The target is glycine--tRNA ligase from Chloroflexota.

Target sequence: MDAVLAAQGSNPAHCAIAVRELTEWVSRPDWHTILPAYARCVRIVRSAPASPDTQSYQILPGSEPAELGLLEALQTTEAQLAGSQSATSPNAMLSAFTPMIPAVNRFFDEVLVMAEDAQVRQNRLALVGRIAALAEGVADFSRLEGF

Starting minibinder: SLEALARRLAEEYLERLREAVERGDFDEMEDAYVEAMKEIKAEAPPEERRELKRLFIRRVRDEVLEIWQELWRRYPGLPLGSRERARRAARRRR

Co-folded model of the target and the binder:
Amino acid sequence: MDAVLAAQGSNPAHCAIAVRELTEWVSRPDWHTILPAYARCVRIVRSAPASPDTQSYQILPGSEPAELGLLEALQTTEAQLAGSQSATSPNAMLSAFTPMIPAVNRFFDEVLVMAEDAQVRQNRLALVGRIAALAEGVADFSRLEGF
Amino acid sequence: SLEALARRLAEEYLERLREAVERGDFDEMEDAYVEAMKEIKAEAPPEERRELKRLFIRRVRDEVLEIWQELWRRYPGLPLGSRERARRAARRRR
């Protein structure tokens, strides 16, 4: 309830649908693999003093393979959501996000987001910020148990 | 073991990183990471380097984030990206 109200509290009909959908997702046996992958993205973005410029991403020479793999997975997720007519739907967002979880986990396992080079750091924060932005208008997942 | 090696390399990196942060020495912060990557190549055969790096990253990533939160608190104007590069270029032209 609180997570959906934080994101959608001004539209009661959309809020009721989203609460139902999110409740079903939270009850899934694999929820413990879904929430942590998303949560790390949100925590990193909130740690920075300003929101990253998600439109500034540039492919740099020497980009890590896991970084490029994450970009590809994210582009697929964003394309799926762009075709969706349900911008406030937890079903739509989580269905699109779940297939990219292996790429998210590989990225955080193999790539240090806080690179010393400022341009590299900005690019990595931009990727993570685009992932965190997937829940905008859907729910504030930081209010969920286990975040 | 590979886990023990990752732990030692992570502790050495984080210690050097914290000392650099205390001095505000950003070049030393970069050098610390570069040296850690060289040590991974030196201390593991090629077939183990990816796994050693993975274990290293998993051990340091949370504390590195905390260190950057402290850096941003201590130096509020510290940029996230290319803005700092532009400022450095401007200083060199003087």
């Amino acid at each position: 309830m609180d997570a959906v109200l934080a994101a959608q509290g001004s539209n009661p009909a959309h809020c009721a649908i989203a609460v139902r959908e999110l409740t079903e997702w939270v009850s899934r046996p694999d929820w413990h693999t879904i929430l942590p992958a998303y949560a790390r993205c949100v925590r990193i973005v909130r740690s920075a003093p300003a929101s990253p410029d998600t439109q500034s991403y540039q492919i740099l020479p020497g980009s890590e393979p896991a970084e490029l793999g994450l970009l590809e997975a994210l582009q697929t997720t964003e394309a799926q959501l762009a075709g969706s007519q349900s911008a406030t739907s937890p079903n739509a967002m989580l269905s699109a996000f779940t297939p990219m979880i292996p790429a998210v986990n590989r990225f955080f396992d193999e790539v240090l987001v806080m690179a010393e080079d400022a341009q590299v750091r900005q690019n990595r924060l931009a990727l993570v910020g685009r992932i965190a932005a997937l829940a905008e208008g859907v729910a504030d997942f930081s209010r969920l148990e286990g975040f | 073991s590979l886990e023990a090696l990752a732990r030692r390399l992570a502790e050495e990196y984080l210690e050097r990183l914290r000392e650099a942060v205390e001095r505000g020495d950003f070049d030393e912060m970069e050098d610390a990471y570069v040296e850690a990557m060289k040590e991974i190549k030196a201390e593991a055969p090629p077939e183990e380097r990816r796994e050693l790096k993975r274990l290293f990253i998993r051990r340091v990533r949370d504390e590195v984030l905390e260190i950057w939160q402290e850096l941003w608190r201590r130096y509020p104007g510290l940029p996230l990206g290319s803005r700092e590069r532009a400022r450095r270029a401007a200083r060199r032209r003087r």

All structures and binding effects here are computed, not measured.

## Candidate 1

Problem. Binder L9 (helix 1) has no steady target contact, while L65 (helix 3) packs against target I44, S47 and M114. If I introduce L9I and L65E, does predicted binding go down?

Solution. Yes, it drops sharply, and no reliable pose emerges. A charge beside greasy I44 and M114 is the likelier cause, though L9I may contribute.

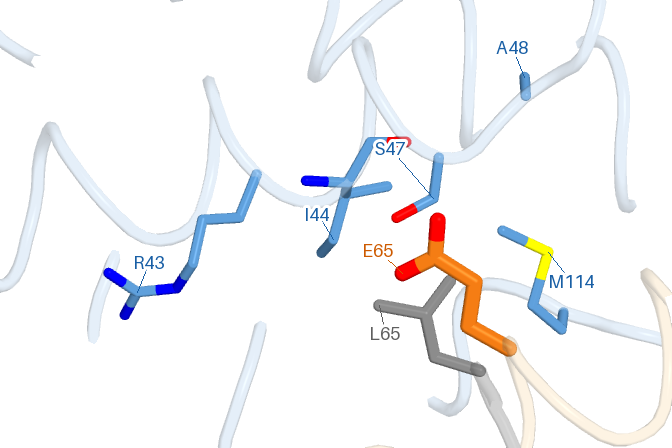
L65E on the earlier pose near target I44, S47 and M114, with the old side chain gray, the new one orange and target residues blue. Throughout, dashed lines are the polar contacts of just the one model drawn; a bond that most other predictions lack is treated as absent in the text.

## Candidate 2

Problem. Binder E30 (helix 2) touches target E116. R61 (helix 3) lies against target R40 and F108, hydrogen-bonds to the F108 backbone and forms a salt bridge with D109. Judge the E30M, R61W variant: does predicted binding drop?

Solution. Yes, steeply, leaving the pose uncertain. Tryptophan cannot form that salt bridge, which may explain the loss.

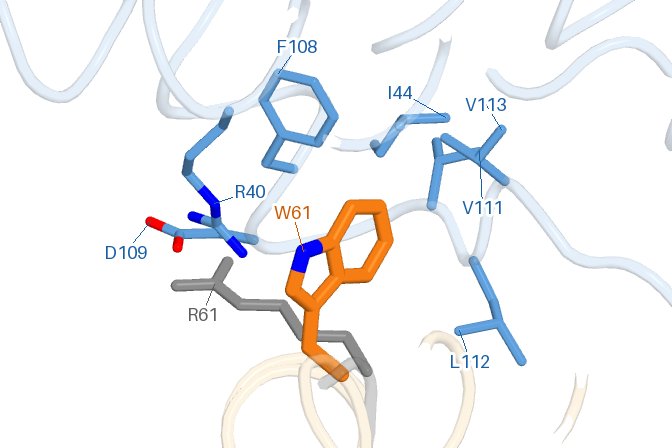
R61W among target R40, F108, D109 and L112.

## Candidate 3

Problem. Binder L5 (helix 1) makes no lasting target contact. R50 (helix 3) pairs with target E110 but sits near positive R106. Should I expect L5K and R50L to boost binding?

Solution. Yes, a boost is predicted, and this becomes the running best. L50 rests against E110, and K5 stays off the target. Binder V60 gains target L112, while Q69 loses a hydrogen bond to target S47. Relieving repulsion from R106 may outweigh the lost salt bridge.

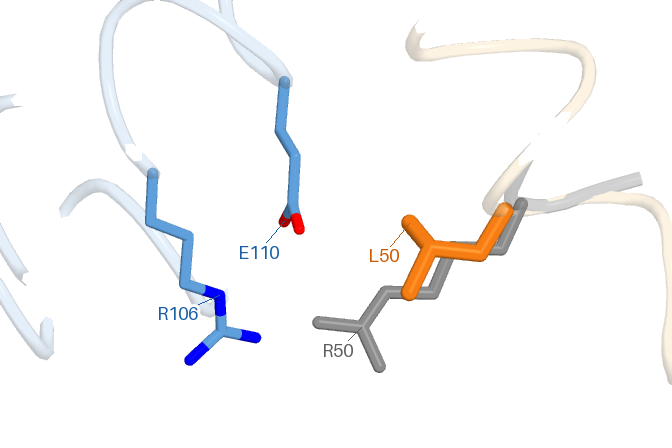
R50L beside target R106 and E110.

## Candidate 4

Problem. Binder V34 and E39, both in helix 2, lack steady target contacts. If I introduce V34P and E39A, does predicted binding go down?

Solution. No, it goes up, and both mutations join the running best. P34 grazes target E116, A39 makes no regular contact, and binder V60 leaves target L112. These contacts do not explain the gain.

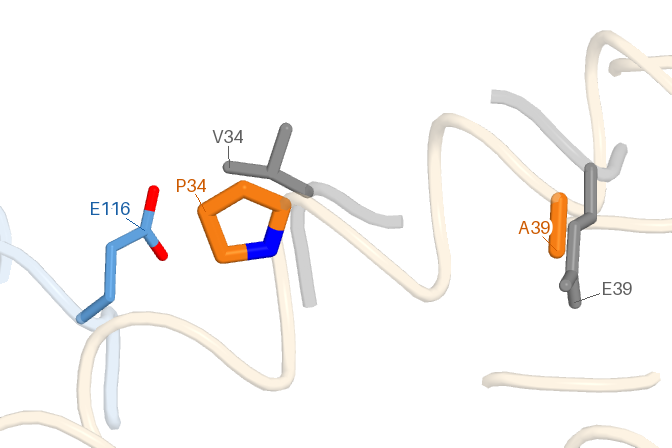
V34P and E39A, with target E116.

## Candidate 5

Problem. Binder R61 holds target D109 and the F108 backbone, and neighboring D62 forms a salt bridge with target R40. Judge the R61K, D62H variant: does predicted binding drop?

Solution. Yes, it falls a long way. K61 only brushes target F108 and L112, H62 finds no steady partner, and binder I57 and R58 lose D109. Positive charge alone seems insufficient at 61, although the broken R40 bridge could also be responsible.

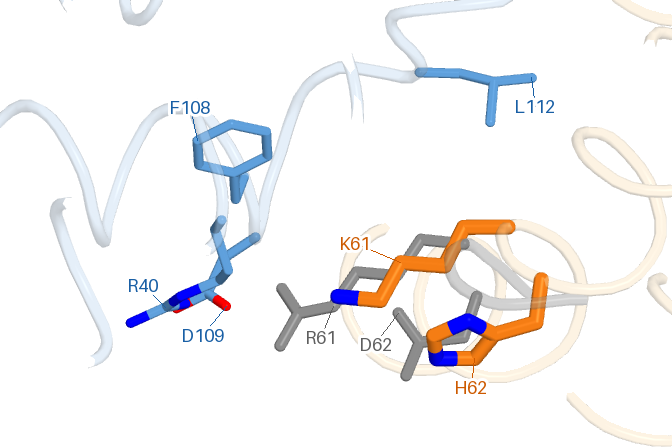
R61K and D62H near target R40, F108, D109 and L112.

## Candidate 6

Problem. Binder P34 skims target E116, and D62 pairs with target R40. Should I expect P34V and D62E to boost binding?

Solution. No, expect a large decline, with no dependable pose. Glutamate keeps the charge but is one carbon longer, which may spoil the pairing with R40. This candidate cannot separate that from P34V.

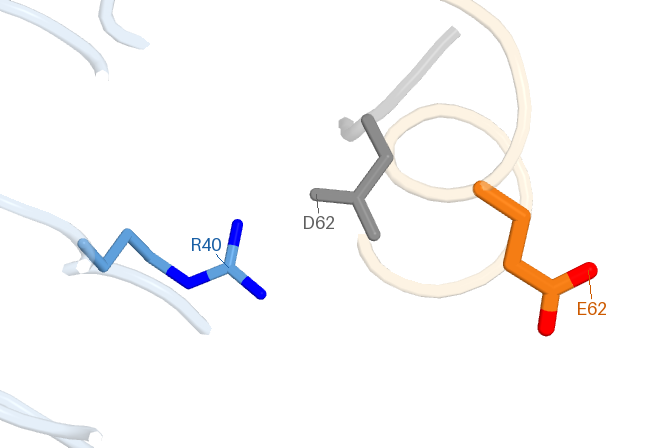
D62E on the earlier pose beside target R40.

## Candidate 7

Problem. In helix 2, binder M29 currently has no steady target contact and P34 grazes target E116. If I introduce M29L and P34V, does predicted binding go down?

Solution. No, it goes up, giving a new running best. Neither new residue holds the target, so the effect is probably indirect. Binder Y33, V60 and E84 gain target A115, L112 and A118 respectively, while L65 loses target M114. Valine's acceptability here casts suspicion on D62E in candidate 6.

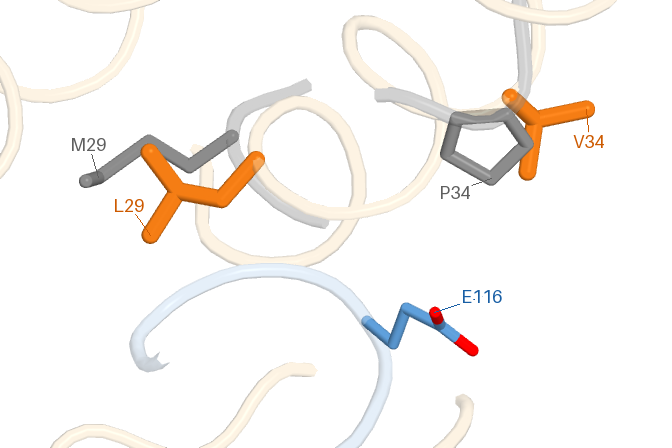
P34V and M29L, with target E116.

## Candidate 8

Problem. Binder Y13 (helix 1) touches L112 in a target loop, and Y33 (helix 2) covers L112, A115 and E116. Judge the Y13W, Y33N variant: does predicted binding drop?

Solution. Yes, it drops. W13 keeps L112, whereas N33 loses it, retains A115 and hydrogen-bonds to the backbone at target M114 and E116. Binder E30 gains a salt bridge with target R121. The new polar contacts may not repay the lost tyrosine packing.

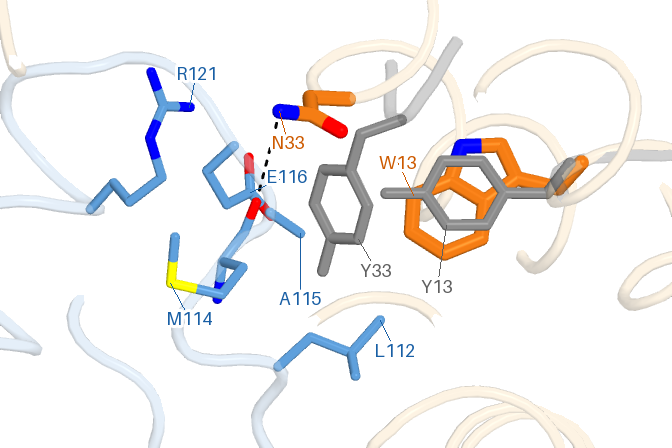
Y33N and Y13W near target L112, M114, A115 and E116, with the old binder laid onto the new pose.

## Candidate 9

Problem. Binder Y33 lies on that target loop. R54 (helix 3), near target R106, packs against D109 and forms a salt bridge with E110. Should I expect Y33R and R54L to boost binding?

Solution. No, expect a steep decline and an unresolved pose. Losing either the ring over L112 or the charge facing E110 could account for it.

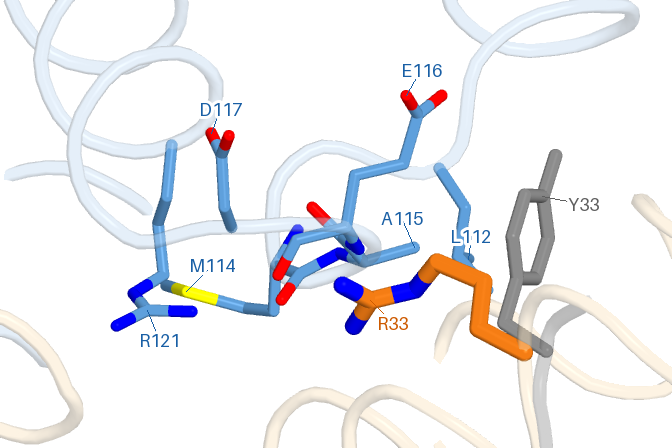
Y33R on the earlier pose near target L112, A115 and E116.

## Candidate 10

Problem. Binder D62 pairs with target R40, and L65 sits against I44 and S47 on the same target helix. If I introduce D62E and L65M, does predicted binding go down?

Solution. Yes, it plunges, and the binder cannot be placed reliably. This echoes the earlier D62E candidate, suggesting that side-chain length matters at 62.

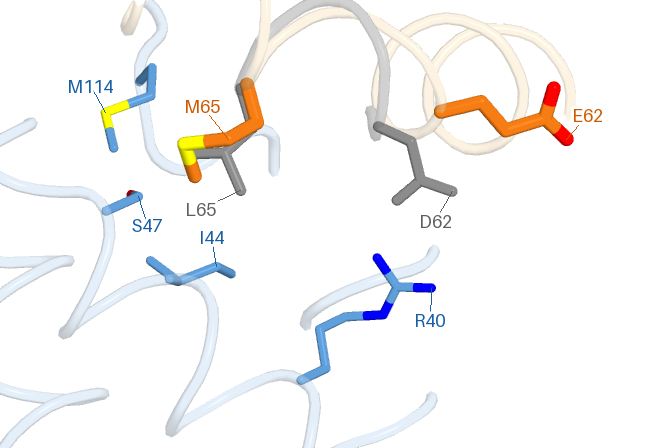
L65M and D62E on the earlier pose near target R40, I44, S47 and M114.

## Candidate 11

Problem. Binder E30 now touches target D117, while Y33 covers target L112, A115 and E116. Judge the E30I, Y33F variant: does predicted binding drop?

Solution. Yes, heavily, with no convincing pose. Both mutations remove polar groups beside an acidic stretch of loop, which may be unfavorable. Their shares are unknown.

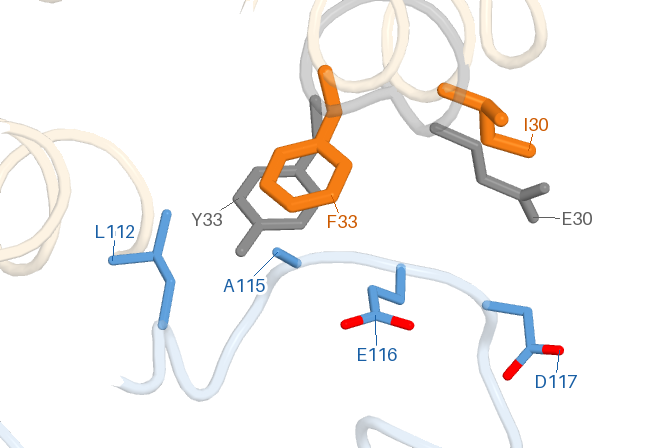
Y33F and E30I on the earlier pose near target L112, A115, E116 and D117.

## Candidate 12

Problem. Binder E28 (helix 2) has no regular target partner, and E84 (helix 4) touches target A118. Should I expect E28A and E84A to boost binding?

Solution. No, expect essentially no change, so the running best stands. Neither alanine keeps a target contact, suggesting that the touch on A118 is dispensable.

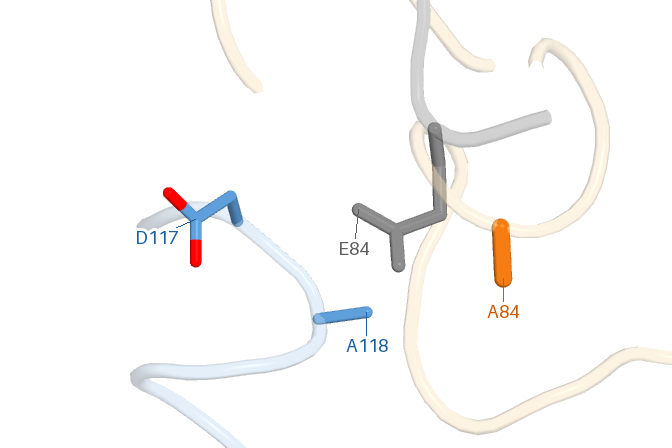
E84A near target D117 and A118.

## Candidate 13

Problem. Binder F26 (helix 2) makes no steady target contact, and L50 rests on target E110. If I introduce F26E and L50R, does predicted binding go down?

Solution. Yes, it drops, despite salt bridges from E26 to target R121 and from R50 to E110. R50 again sits near target R106, and binder K53 loses its hydrogen bond to the E110 backbone. Repulsion would fit candidate 3, though losing F26 might also disturb the binder's fold.

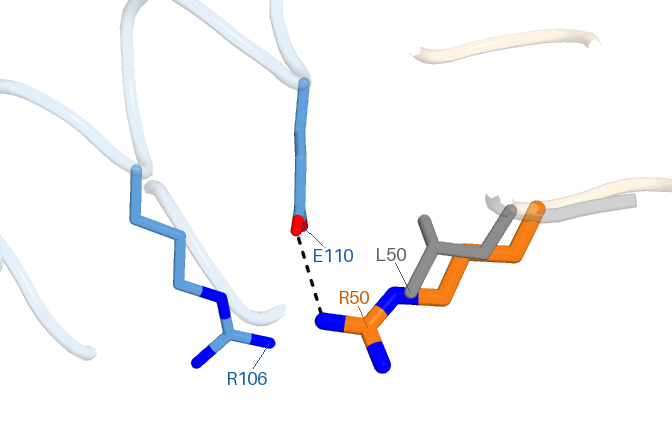
L50R beside target R106 and E110.

## Candidate 14

Problem. In helix 3, binder E63 has no steady target contact, while L65 packs against target I44 and S47. Judge the E63P, L65M variant: does predicted binding drop?

Solution. Yes, it drops. M65 trades I44 and S47 for target M114, and P63 stays off the target. Either the shifted packing or proline's disruption of the helix could be the cause.

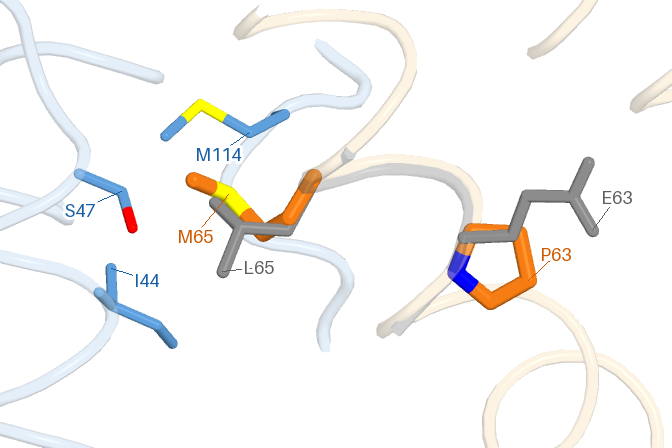
L65M and E63P, with target I44, S47 and M114.

## Candidate 15

Problem. Binder L50 touches target E110, and R61 engages target R40, F108 and D109. Should I expect L50M and R61Q to boost binding?

Solution. No, expect a large decline. M50 loses E110. Q61 touches target L112 and hydrogen-bonds to the backbone of F108, V111 and V113, but the D109 salt bridge is gone. Binder Y13, Y33 and K53 also lose contacts. Backbone hydrogen bonds seem a poor substitute for arginine's combination of reach and charge.

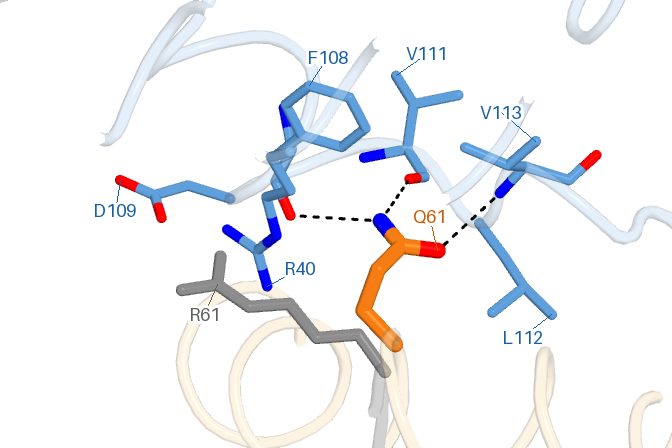
R61Q among target F108, D109, V111, L112 and V113.

## Candidate 16

Problem. Binder R61 pairs with target D109, and R87 (helix 4) touches target D117. If I introduce R61D and R87M, does predicted binding go down?

Solution. Yes, it drops sharply, without a trustworthy pose. Aspartate at 61 would probably repel D109, and R87M also removes a positive charge near an acid.

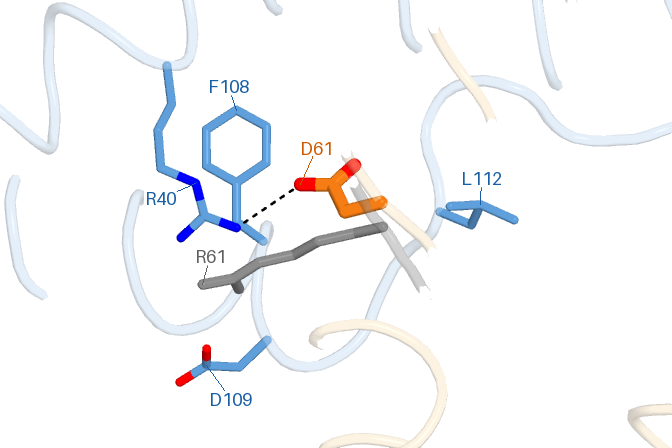
R61D near target R40, F108, D109 and L112.

## Candidate 17

Problem. Binder E30 touches target D117. K53 (helix 3) forms a salt bridge with target E64 and hydrogen-bonds to the E110 backbone. Judge the E30R, K53A variant: does predicted binding drop?

Solution. Yes, greatly, and the pose is uncertain. Alanine can make neither of lysine's bonds, a plausible cause, but every candidate replacing E30 has also fared badly.

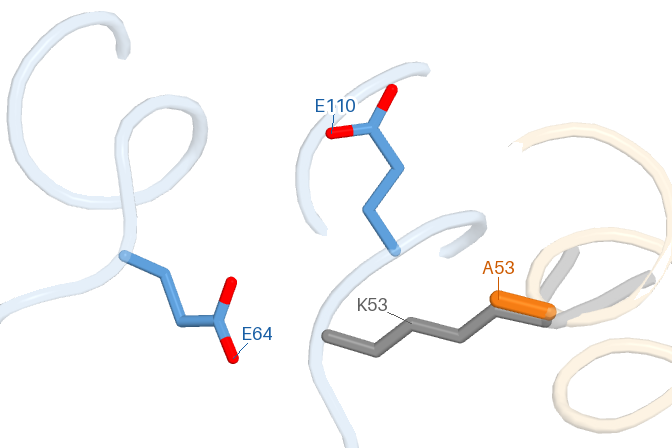
K53A on the earlier pose near target E64 and E110.

## What this target wants

The overall best is candidate 7, carrying L5K, M29L, E39A and R50L. It is predicted to bind far better than the start, with a confidently modelled interface.

Final sequence: SLEAKARRLAEEYLERLREAVERGDFDELEDAYVEAMKAIKAEAPPEERLELKRLFIRRVRDEVLEIWQELWRRYPGLPLGSRERARRAARRRR

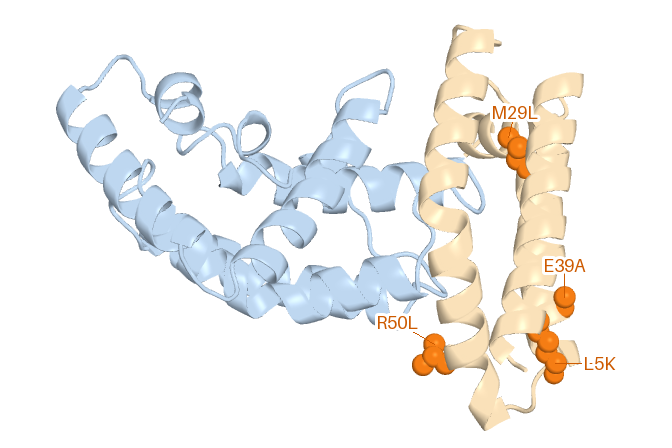
The final complex, with the target pale blue, the binder pale orange and side chains that differ from the start as orange spheres.

Mutations came in pairs, so preferences at single positions are inferences. Binder helix 3 carries most of the interface. The predictions favor positive K53, R54, R58 and R61 facing the target's acidic E64, D109 and E110, a short aspartate at 62 for target R40, and neutral leucine at 50 near target R106.

They also favor keeping L65 against target I44 and S47, and Y13, E30 and Y33 along the target loop from L112 to D117. Binder V60, V64, W68 and W72, never mutated, add hydrophobic packing around target L112 and M114.

The predictions argue against replacing R61, lengthening D62, putting a charge at 65, or trading packing for extra polar bonds. Even conservative swaps at these central contacts accompany predicted losses, whereas the retained mutations lie at the interface's edge or outside it.